Target, a Polymerase beta nucleotidyltransferase domain-containing protein from Cyanophyceae: MQSYILGARAREKVQLAQLKQRQNQGLEIAKQAAKLLRQEFGATRVILFGSMLKPHIHKNSDIDLAVWNLPKSDYFQAVGKLQGLSEFEIDLIEPDKAPAYIIEAIAQGIEI

Starting binder, an antibody Fv with heavy chain (HC) and light chain (LC), each numbered sequentially: VH: QVQLVQSGAEVKKPGSSVKVSCKASGYTFSQYYMHWVRQAPGQGLEWIGYIVLFFDLLEYNQKFKDKATITADESTNTAYMELSSLRSEDTAVYYCARANLIFAYWGQGTLVTVSS VL: DIQMTQSPSTLSASVGDRVTITCSASSSVLFLHWYQQKPGKAPKLLIYTASKLQSGVPARFSGSGSGTEFTLTISSLQPDDFATYYCHQSQYLPWTFGQGTKVEVK

Predicted structure:
Amino acid sequence: MQSYILGARAREKVQLAQLKQRQNQGLEIAKQAAKLLRQEFGATRVILFGSMLKPHIHKNSDIDLAVWNLPKSDYFQAVGKLQGLSEFEIDLIEPDKAPAYIIEAIAQGIEI
Amino acid sequence: QVQLVQSGAEVKKPGSSVKVSCKASGYTFSQYYMHWVRQAPGQGLEWIGYIVLFFDLLEYNQKFKDKATITADESTNTAYMELSSLRSEDTAVYYCARANLIFAYWGQGTLVTVSS
Amino acid sequence: DIQMTQSPSTLSASVGDRVTITCSASSSVLFLHWYQQKPGKAPKLLIYTASKLQSGVPARFSGSGSGTEFTLTISSLQPDDFATYYCHQSQYLPWTFGQGTKVEVK
């Protein structure tokens, strides 16, 4: 009976460590994405927000980025290059057209 | 709970320098902005700059780029702002603030007085 | 740089009054915030992104506006509300504040 409880706690600890490592990988990808947006597309501001900033993520958590001064003609090219960085799904948001609840979420993010 | 505790008041002579500290607790220090904001006596608020260690970001208001140097030490969860070549116009209360795009958490302020 | 101009610079009011403070930005901004500051104290966040009330702030405070024109309203002024109020934009660097509006006892 004690062995089943200890075994369950050990499996949970391993799962939490894997999600933490995945979150750190996501943060590194976000850093690369922001650099790419600035250097290749002339973006002046990139803000990471959403699930990557939570204490614990889900295995399916995406990378949410808000971008300033991305030319509209370049949007889909930028998305394509960002998706090529990793297996993480990257959502690229242009604040000028975002609904209020997204603007509020971006305000809680961090500039990267 | 987030807390920002700044170093004590300083009285300095013109031409000298001062280093103000801001010790943070209650959050992951390296992942959040640490901002510096000043308020001259009887005046409004002016943004000086910020640092975010994890993302290697350091930005200054151009007005203060040659006056202020912002650094941070993750091992002590402490941000610093050094003011150089002090003049009487640098007399102000200097605040640190942990922020995203909003200044939700502020230090208590550090008064720097520059007088001969 | 985005200029933030508050009006009025000073207003005299009585407890129970409806108080309105305006903030005008020289260019359109999406990230406009309001702070309250009392003498000897650090500023305190009231409203963020024009209209969202910060947790723990009394409901008598409200914010409105978009683009270049923004308003902070106190529906019924209380003794605790005599203070200086600042608007702040965090859309474009350098981040800038309005010059402040002092609300004082009539």

The structures and every verdict below come from computed predictions of the interface; no affinity has been measured.

## HC D56G

What happens if the acidic side chain at HC position 56, in CDR-H2, is removed altogether by D56G? The variant is predicted to bind about as tightly as the starting design, which stays the baseline. D56 forms a salt bridge with target K31, and G56 has no lasting contact with the target. Losing an opposite-charge pair might be expected to hurt, but here it seems to contribute little, perhaps because it sits in water-exposed surroundings.

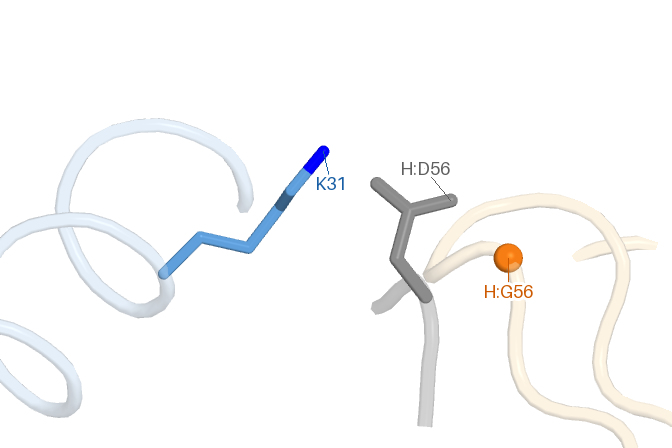
Close-up of HC D56G near target K31, with the old side chain gray, the new one orange and the target blue. These views use one predicted model apiece and draw its polar contacts as dashes; a bond that most other predictions lack is treated as absent in the text.

## HC Y32G

Y32 lies in CDR-H1. Does it matter if Y32G strips this large aromatic side chain down to nothing? Predicted binding is about equal, and the baseline is unchanged. Y32 only grazes target I110, and G32 does the same. With so little contact to lose, an even result is unsurprising.

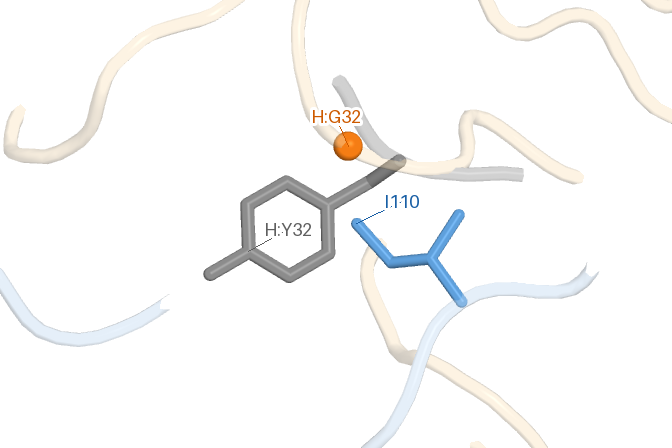
Close-up of HC Y32G beside target I110.

## HC F54L

Can one greasy side chain stand in for another at position 54 of CDR-H2, as in F54L? This variant is predicted to bind far more weakly, so the baseline stays. F54 packs against target L27, whereas the model cannot place L54 with any confidence. Leucine is still hydrophobic but lacks the flat aromatic ring, which may be what this spot uses.

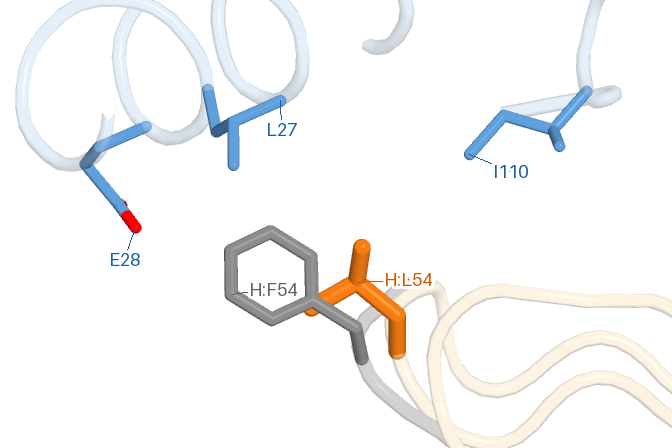
Close-up of HC F54L with target L27, E28 and I110.

## HC N100S

In CDR-H3, N100S swaps one small polar side chain for a smaller one. Which does the target prefer? The variant is predicted to bind more tightly, and it becomes the new baseline. N100 hydrogen-bonds through its side chain to the backbone of target Q108 and packs on Q108 and G109. S100 keeps that packing, but its hydrogen bond moves to the backbone of A107. One bond is traded for another, so the contacts alone don't explain the gain.

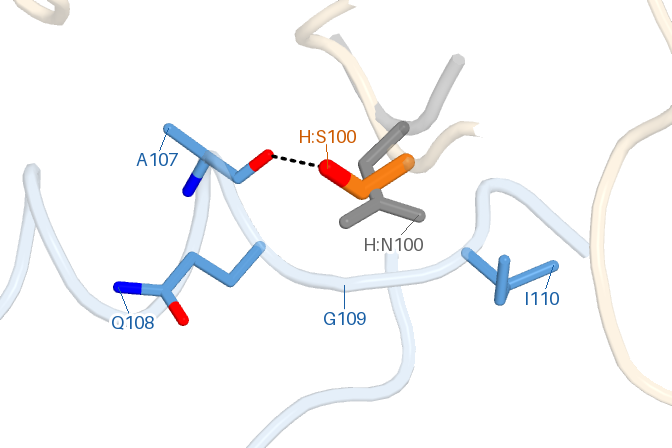
Close-up of HC N100S with target A107, Q108, G109 and I110.

## HC L101P

Next door in CDR-H3, how does the loop take L101P? The variant is predicted to bind more weakly, and the N100S design remains the baseline. L101 packs on target I47 and A107 and pairs with A107 backbone to backbone. P101 touches A107 and Q108, without I47 or the backbone pairing. Proline's ring ties up its own backbone, a likely reason for that last loss. Elsewhere, HC S100 loses its bond to A107, while LC Y48 and T49 lose packing on E104 and I103; a new hydrogen bond from HC Q31 to target N24 does not make up for it.

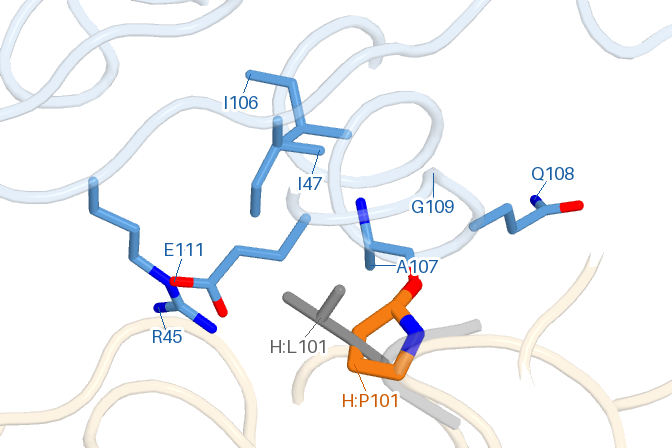
Close-up of HC L101P with nearby target residues including I47, A107 and Q108.

## HC L57F

L57 is in CDR-H2. Would the larger, aromatic side chain of L57F serve better? It is predicted to bind far more weakly, and the baseline holds. L57 makes only light contact with target E111 and I112, and the modelled position of F57 is too uncertain to interpret. Phenylalanine's extra bulk may be hard to fit here.

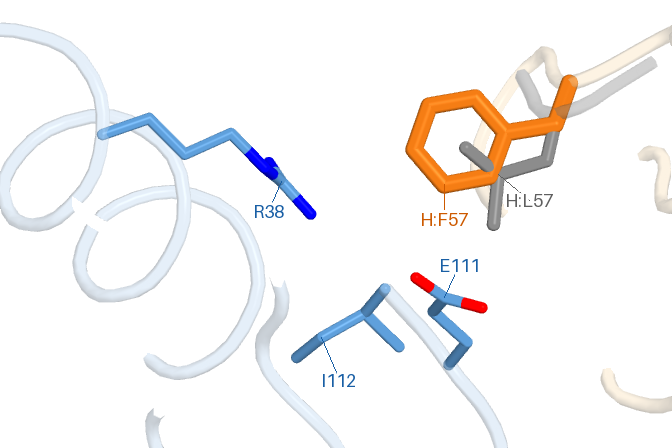
Close-up of HC L57F with target R38, E111 and I112.

## HC L57Y

And if the ring at position 57 also carries a hydroxyl, as in L57Y? Again the variant is predicted to bind far more weakly, leaving the baseline in place. The light contacts of L57 with E111 and I112 give way to a pose that can't be trusted. Tyrosine is bulky too, so crowding remains a possible cause.

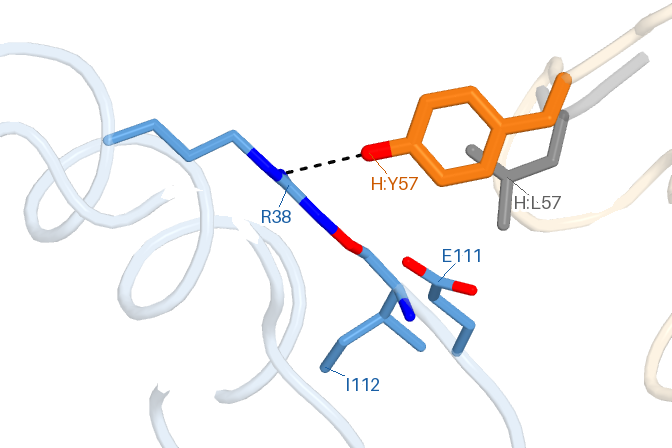
Close-up of HC L57Y with target R38, E111 and I112.

## LC L93W

Turning to CDR-L3, what does L93W do at a position held by a mid-sized greasy residue? The variant is predicted to bind more tightly and becomes the new baseline. L93 has no steady contact with the target, while W93 packs on E111 and hydrogen-bonds to it. Tryptophan is larger than leucine and, unlike it, has a side chain that can hydrogen-bond, which plausibly helps. Around it, HC T28 gains a hydrogen bond to target K20 and HC L101 a backbone pairing with G109, while HC F55 loses its packing on I110.

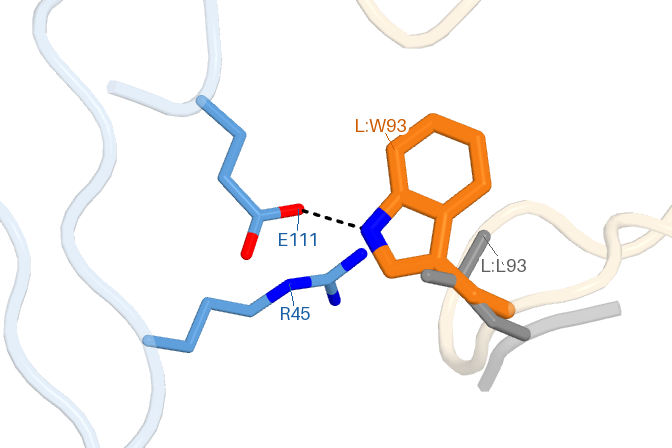
Close-up of LC L93W with target R45 and E111.

## HC L57Y, on the current baseline

L57Y returns, now beside N100S and L93W. How does it fare in this company? It is predicted to bind far more weakly, and the baseline is kept. This time the pose is readable: L57's light touch on E111 and I112 becomes packing on I112 plus a side-chain hydrogen bond to its backbone. HC F55 also gains I110 and HC L101 gains I106, while HC I102 loses A107. These contacts look richer, so they don't explain the verdict.

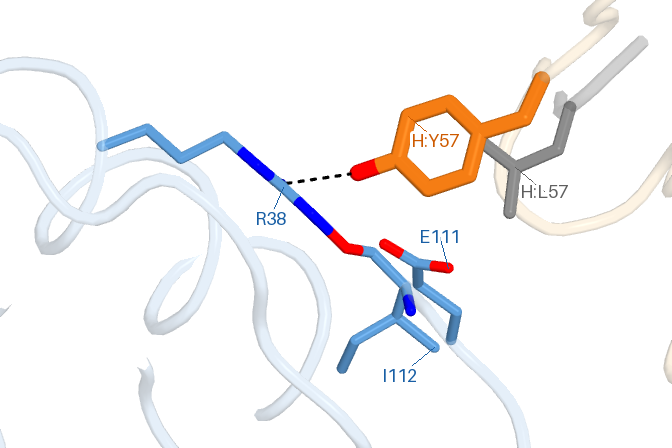
Close-up of HC L57Y on the updated baseline, with target R38, E111 and I112.

## HC F55S

What if F55, in CDR-H2, becomes small and polar through F55S? The variant is predicted to bind far more weakly, and the baseline stands. F55 packs on target L27, K31 and I112, but S55 reaches only I112. Serine has far less hydrophobic surface to offer, a likely cost. HC F54 gains a backbone hydrogen bond to K31 and packing on I112, and LC L30 gains P95, yet HC T28, Q31 and Y32 lose contacts with K20, L27 and L53.

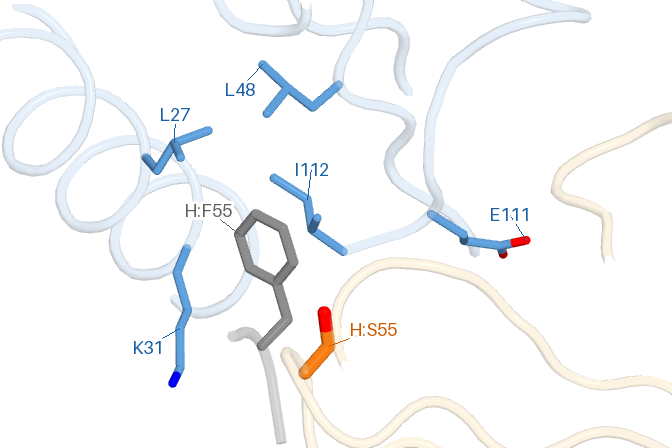
Close-up of HC F55S with target L27, K31, L48, E111 and I112.

## LC T49H

T49 belongs to CDR-L2. Is there a case for the larger, ring-bearing side chain of T49H? Predicted binding is far weaker, so the baseline does not move. T49 packs on target I103 and E104, and the model offers no reliable placement for H49. Histidine's greater size may be the trouble.

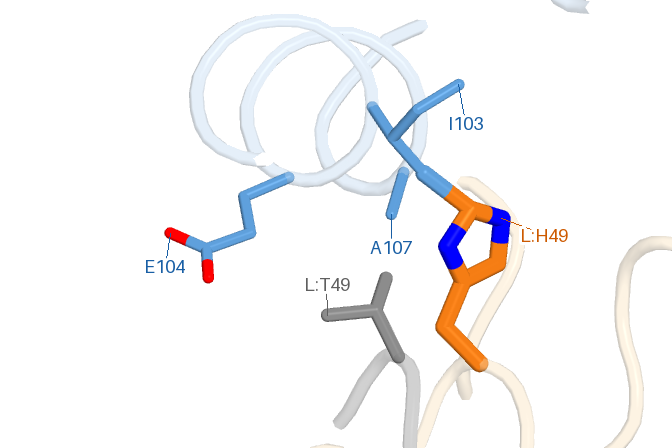
Close-up of LC T49H with target I103, E104 and A107.

## HC L101E

Back in CDR-H3, can position 101 carry a negative charge, as L101E asks? The variant is predicted to bind far more weakly, and the baseline remains. L101 packs on I47 and A107 and pairs with the backbones of A107 and G109; E101 merely brushes Q108. A charged side chain is poorly suited to greasy surroundings, which probably contributes. Contacts by HC T28, S100 and I102 also disappear, though HC F55 regains I110.

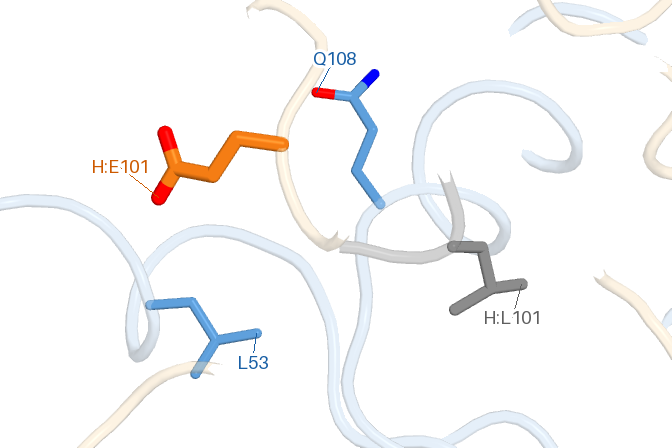
Close-up of HC L101E with target L53 and Q108, the old binder laid onto the new pose.

## HC F54V + LC Q91E

Two mutations arrive together: F54V in CDR-H2 and Q91E in CDR-L3. What does the pair do? It is predicted to bind far more weakly, and the baseline is retained. F54 packs on target L27 and E28, while V54 scarcely reaches L27. At LC 91, the backbone hydrogen bond to R45 survives the change. The lost packing at 54 is a plausible factor, valine being smaller and not aromatic, but the pair cannot show how much each mutation matters.

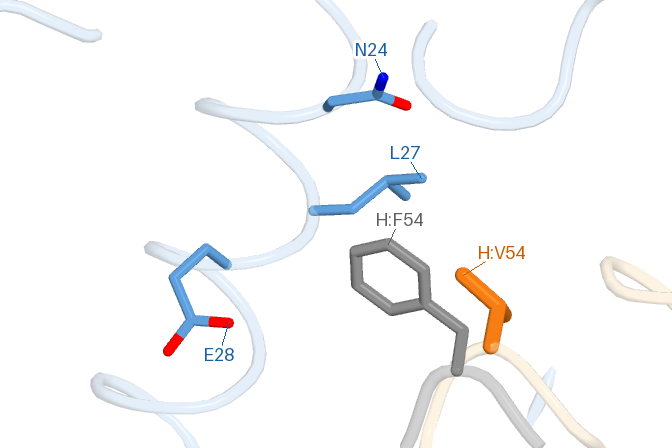
Close-up of HC F54V with target N24, L27 and E28.

## HC L101D

Does a shorter acid do any differently at 101, through L101D? The variant is predicted to bind far more weakly, and the baseline carries on. L101's packing on I47 and A107 and its backbone pairings are replaced by a placement too doubtful to read. Aspartate is charged as well, and so probably ill-matched to this hydrophobic patch.

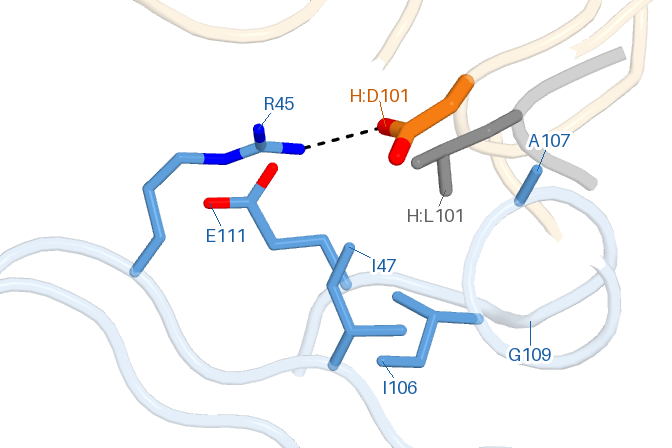
Close-up of HC L101D with nearby target residues including I47, I106 and A107.

## HC Y33A

Y33 sits in CDR-H1. What follows when Y33A cuts its large side chain to a methyl group? The variant is predicted to bind more tightly and becomes the new baseline. Y33 packs on I110 and E111 and hydrogen-bonds to E111's backbone; A33 does none of this. Instead, HC Y50 packs on E111, and HC F54 gains packing on K31 and a backbone hydrogen bond to it. The smaller alanine may free space for these neighbors, which would outweigh contacts lost by HC T28, Y32 and F55.

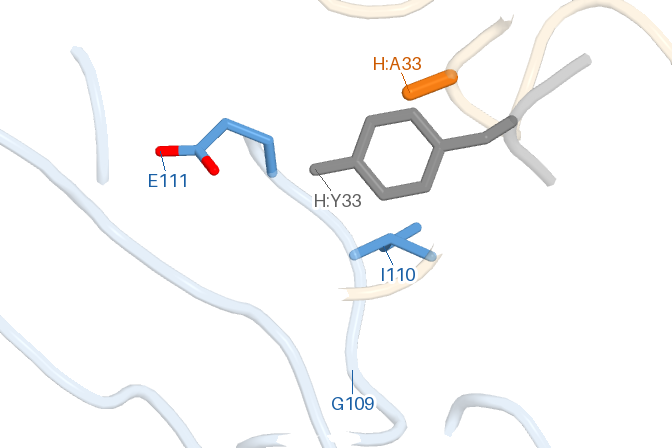
Close-up of HC Y33A with target G109, I110 and E111.

## LC Q91Y + LC W95Y

How does CDR-L3 fare with tyrosine at both 91 and 95, through Q91Y + W95Y? The variant is predicted to bind more tightly, and it becomes the new baseline. Q91 makes backbone hydrogen bonds to R45 and W68; Y91 keeps the one to W68 and also packs on that residue. W95 hardly meets R45 and E111, whereas Y95 packs on R45 and hydrogen-bonds to it. Tyrosine combines an aromatic ring with a polar hydroxyl, which may suit this mixed surface, though the two mutations' shares are unknown. HC S100 also shifts, trading A107 and Q108 for I110 and E111, and HC L101 loses its backbone pairing with A107.

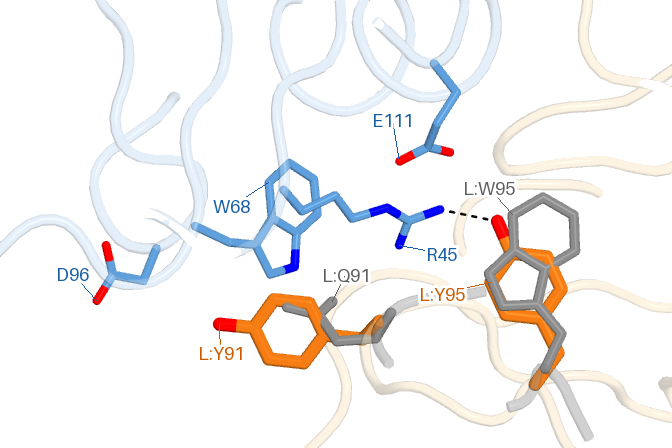
Close-up of LC Q91Y + W95Y with target R45, W68, D96 and E111.

## HC L101Y + LC Y48F

Finally, what comes of L101Y in CDR-H3 with Y48F in the LC framework? The pair is predicted to bind far more weakly, and the baseline keeps its place. L101 packs on R45, I47, W68, I106 and A107, but Y101 holds only A107. Y48 packs on E104, A107 and Q108 and hydrogen-bonds to Q108; F48, which lacks the hydroxyl, retains only packing on Q108. Either loss could matter, and nothing here separates them.

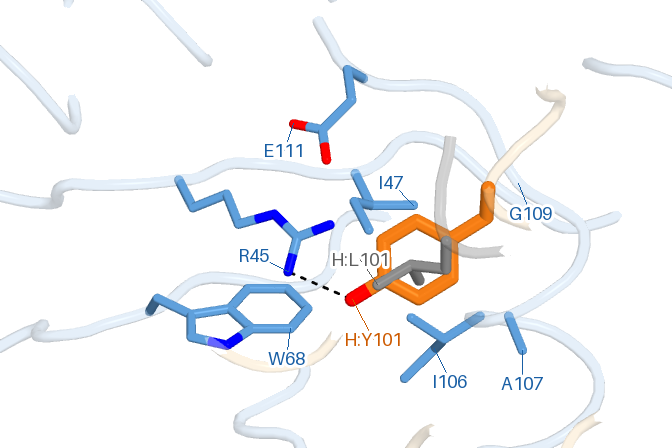
Close-up of HC L101Y with nearby target residues including R45, I47, W68, I106 and A107.

## The overall best

Which design leads at the end? It is the one carrying HC Y33A + N100S and LC Q91Y + L93W + W95Y, predicted to bind far more tightly than the start.

Final design: VH: QVQLVQSGAEVKKPGSSVKVSCKASGYTFSQYAMHWVRQAPGQGLEWIGYIVLFFDLLEYNQKFKDKATITADESTNTAYMELSSLRSEDTAVYYCARASLIFAYWGQGTLVTVSS VL: DIQMTQSPSTLSASVGDRVTITCSASSSVLFLHWYQQKPGKAPKLLIYTASKLQSGVPARFSGSGSGTEFTLTISSLQPDDFATYYCHQSYYWPYTFGQGTKVEVK

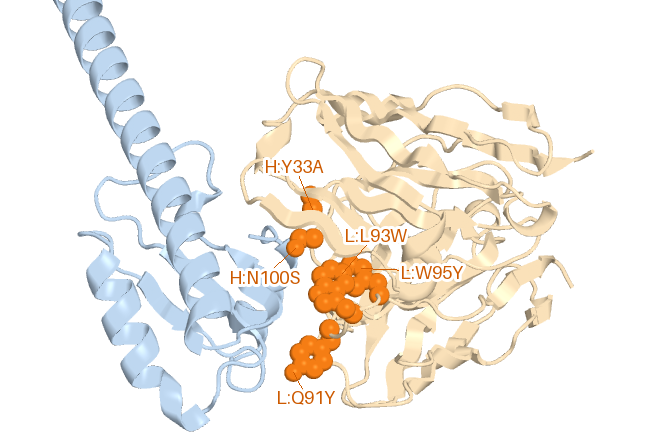
The whole final complex, target pale blue and binder pale orange, with side chains that differ from the start as orange spheres.

## What this target wants

So what do the predictions favor? In CDR-H2, they favor phenylalanine at HC 54 and 55, set against L27, K31, I110 and I112. Leucine at 54 and serine at 55 both cost a great deal; valine at 54 did too, but alongside another mutation. HC 57 favors leucine over phenylalanine or tyrosine. The acid at HC 56 looked dispensable in the starting design, though it bridges K31 and K35 in the final one, where its removal is untested.

HC 101 favors leucine, buried among I47, W68, I106 and A107. Proline and acids there are best avoided, and tyrosine is doubtful, having been tried only with Y48F. Beside it, HC 100 favors small, polar serine, which ends up bonded to E111. HC 33 favors small alanine over tyrosine.

On the LC, position 49 favors threonine over histidine against I103 and E104. Position 93 favors tryptophan, which moves from E111 to R45 in the final model. Tyrosines at 91 and 95 are favored as a pair, facing W68 and R45. LC F31 packs on W68, I103, I106 and A107 throughout the start and final models, but no variant tests it.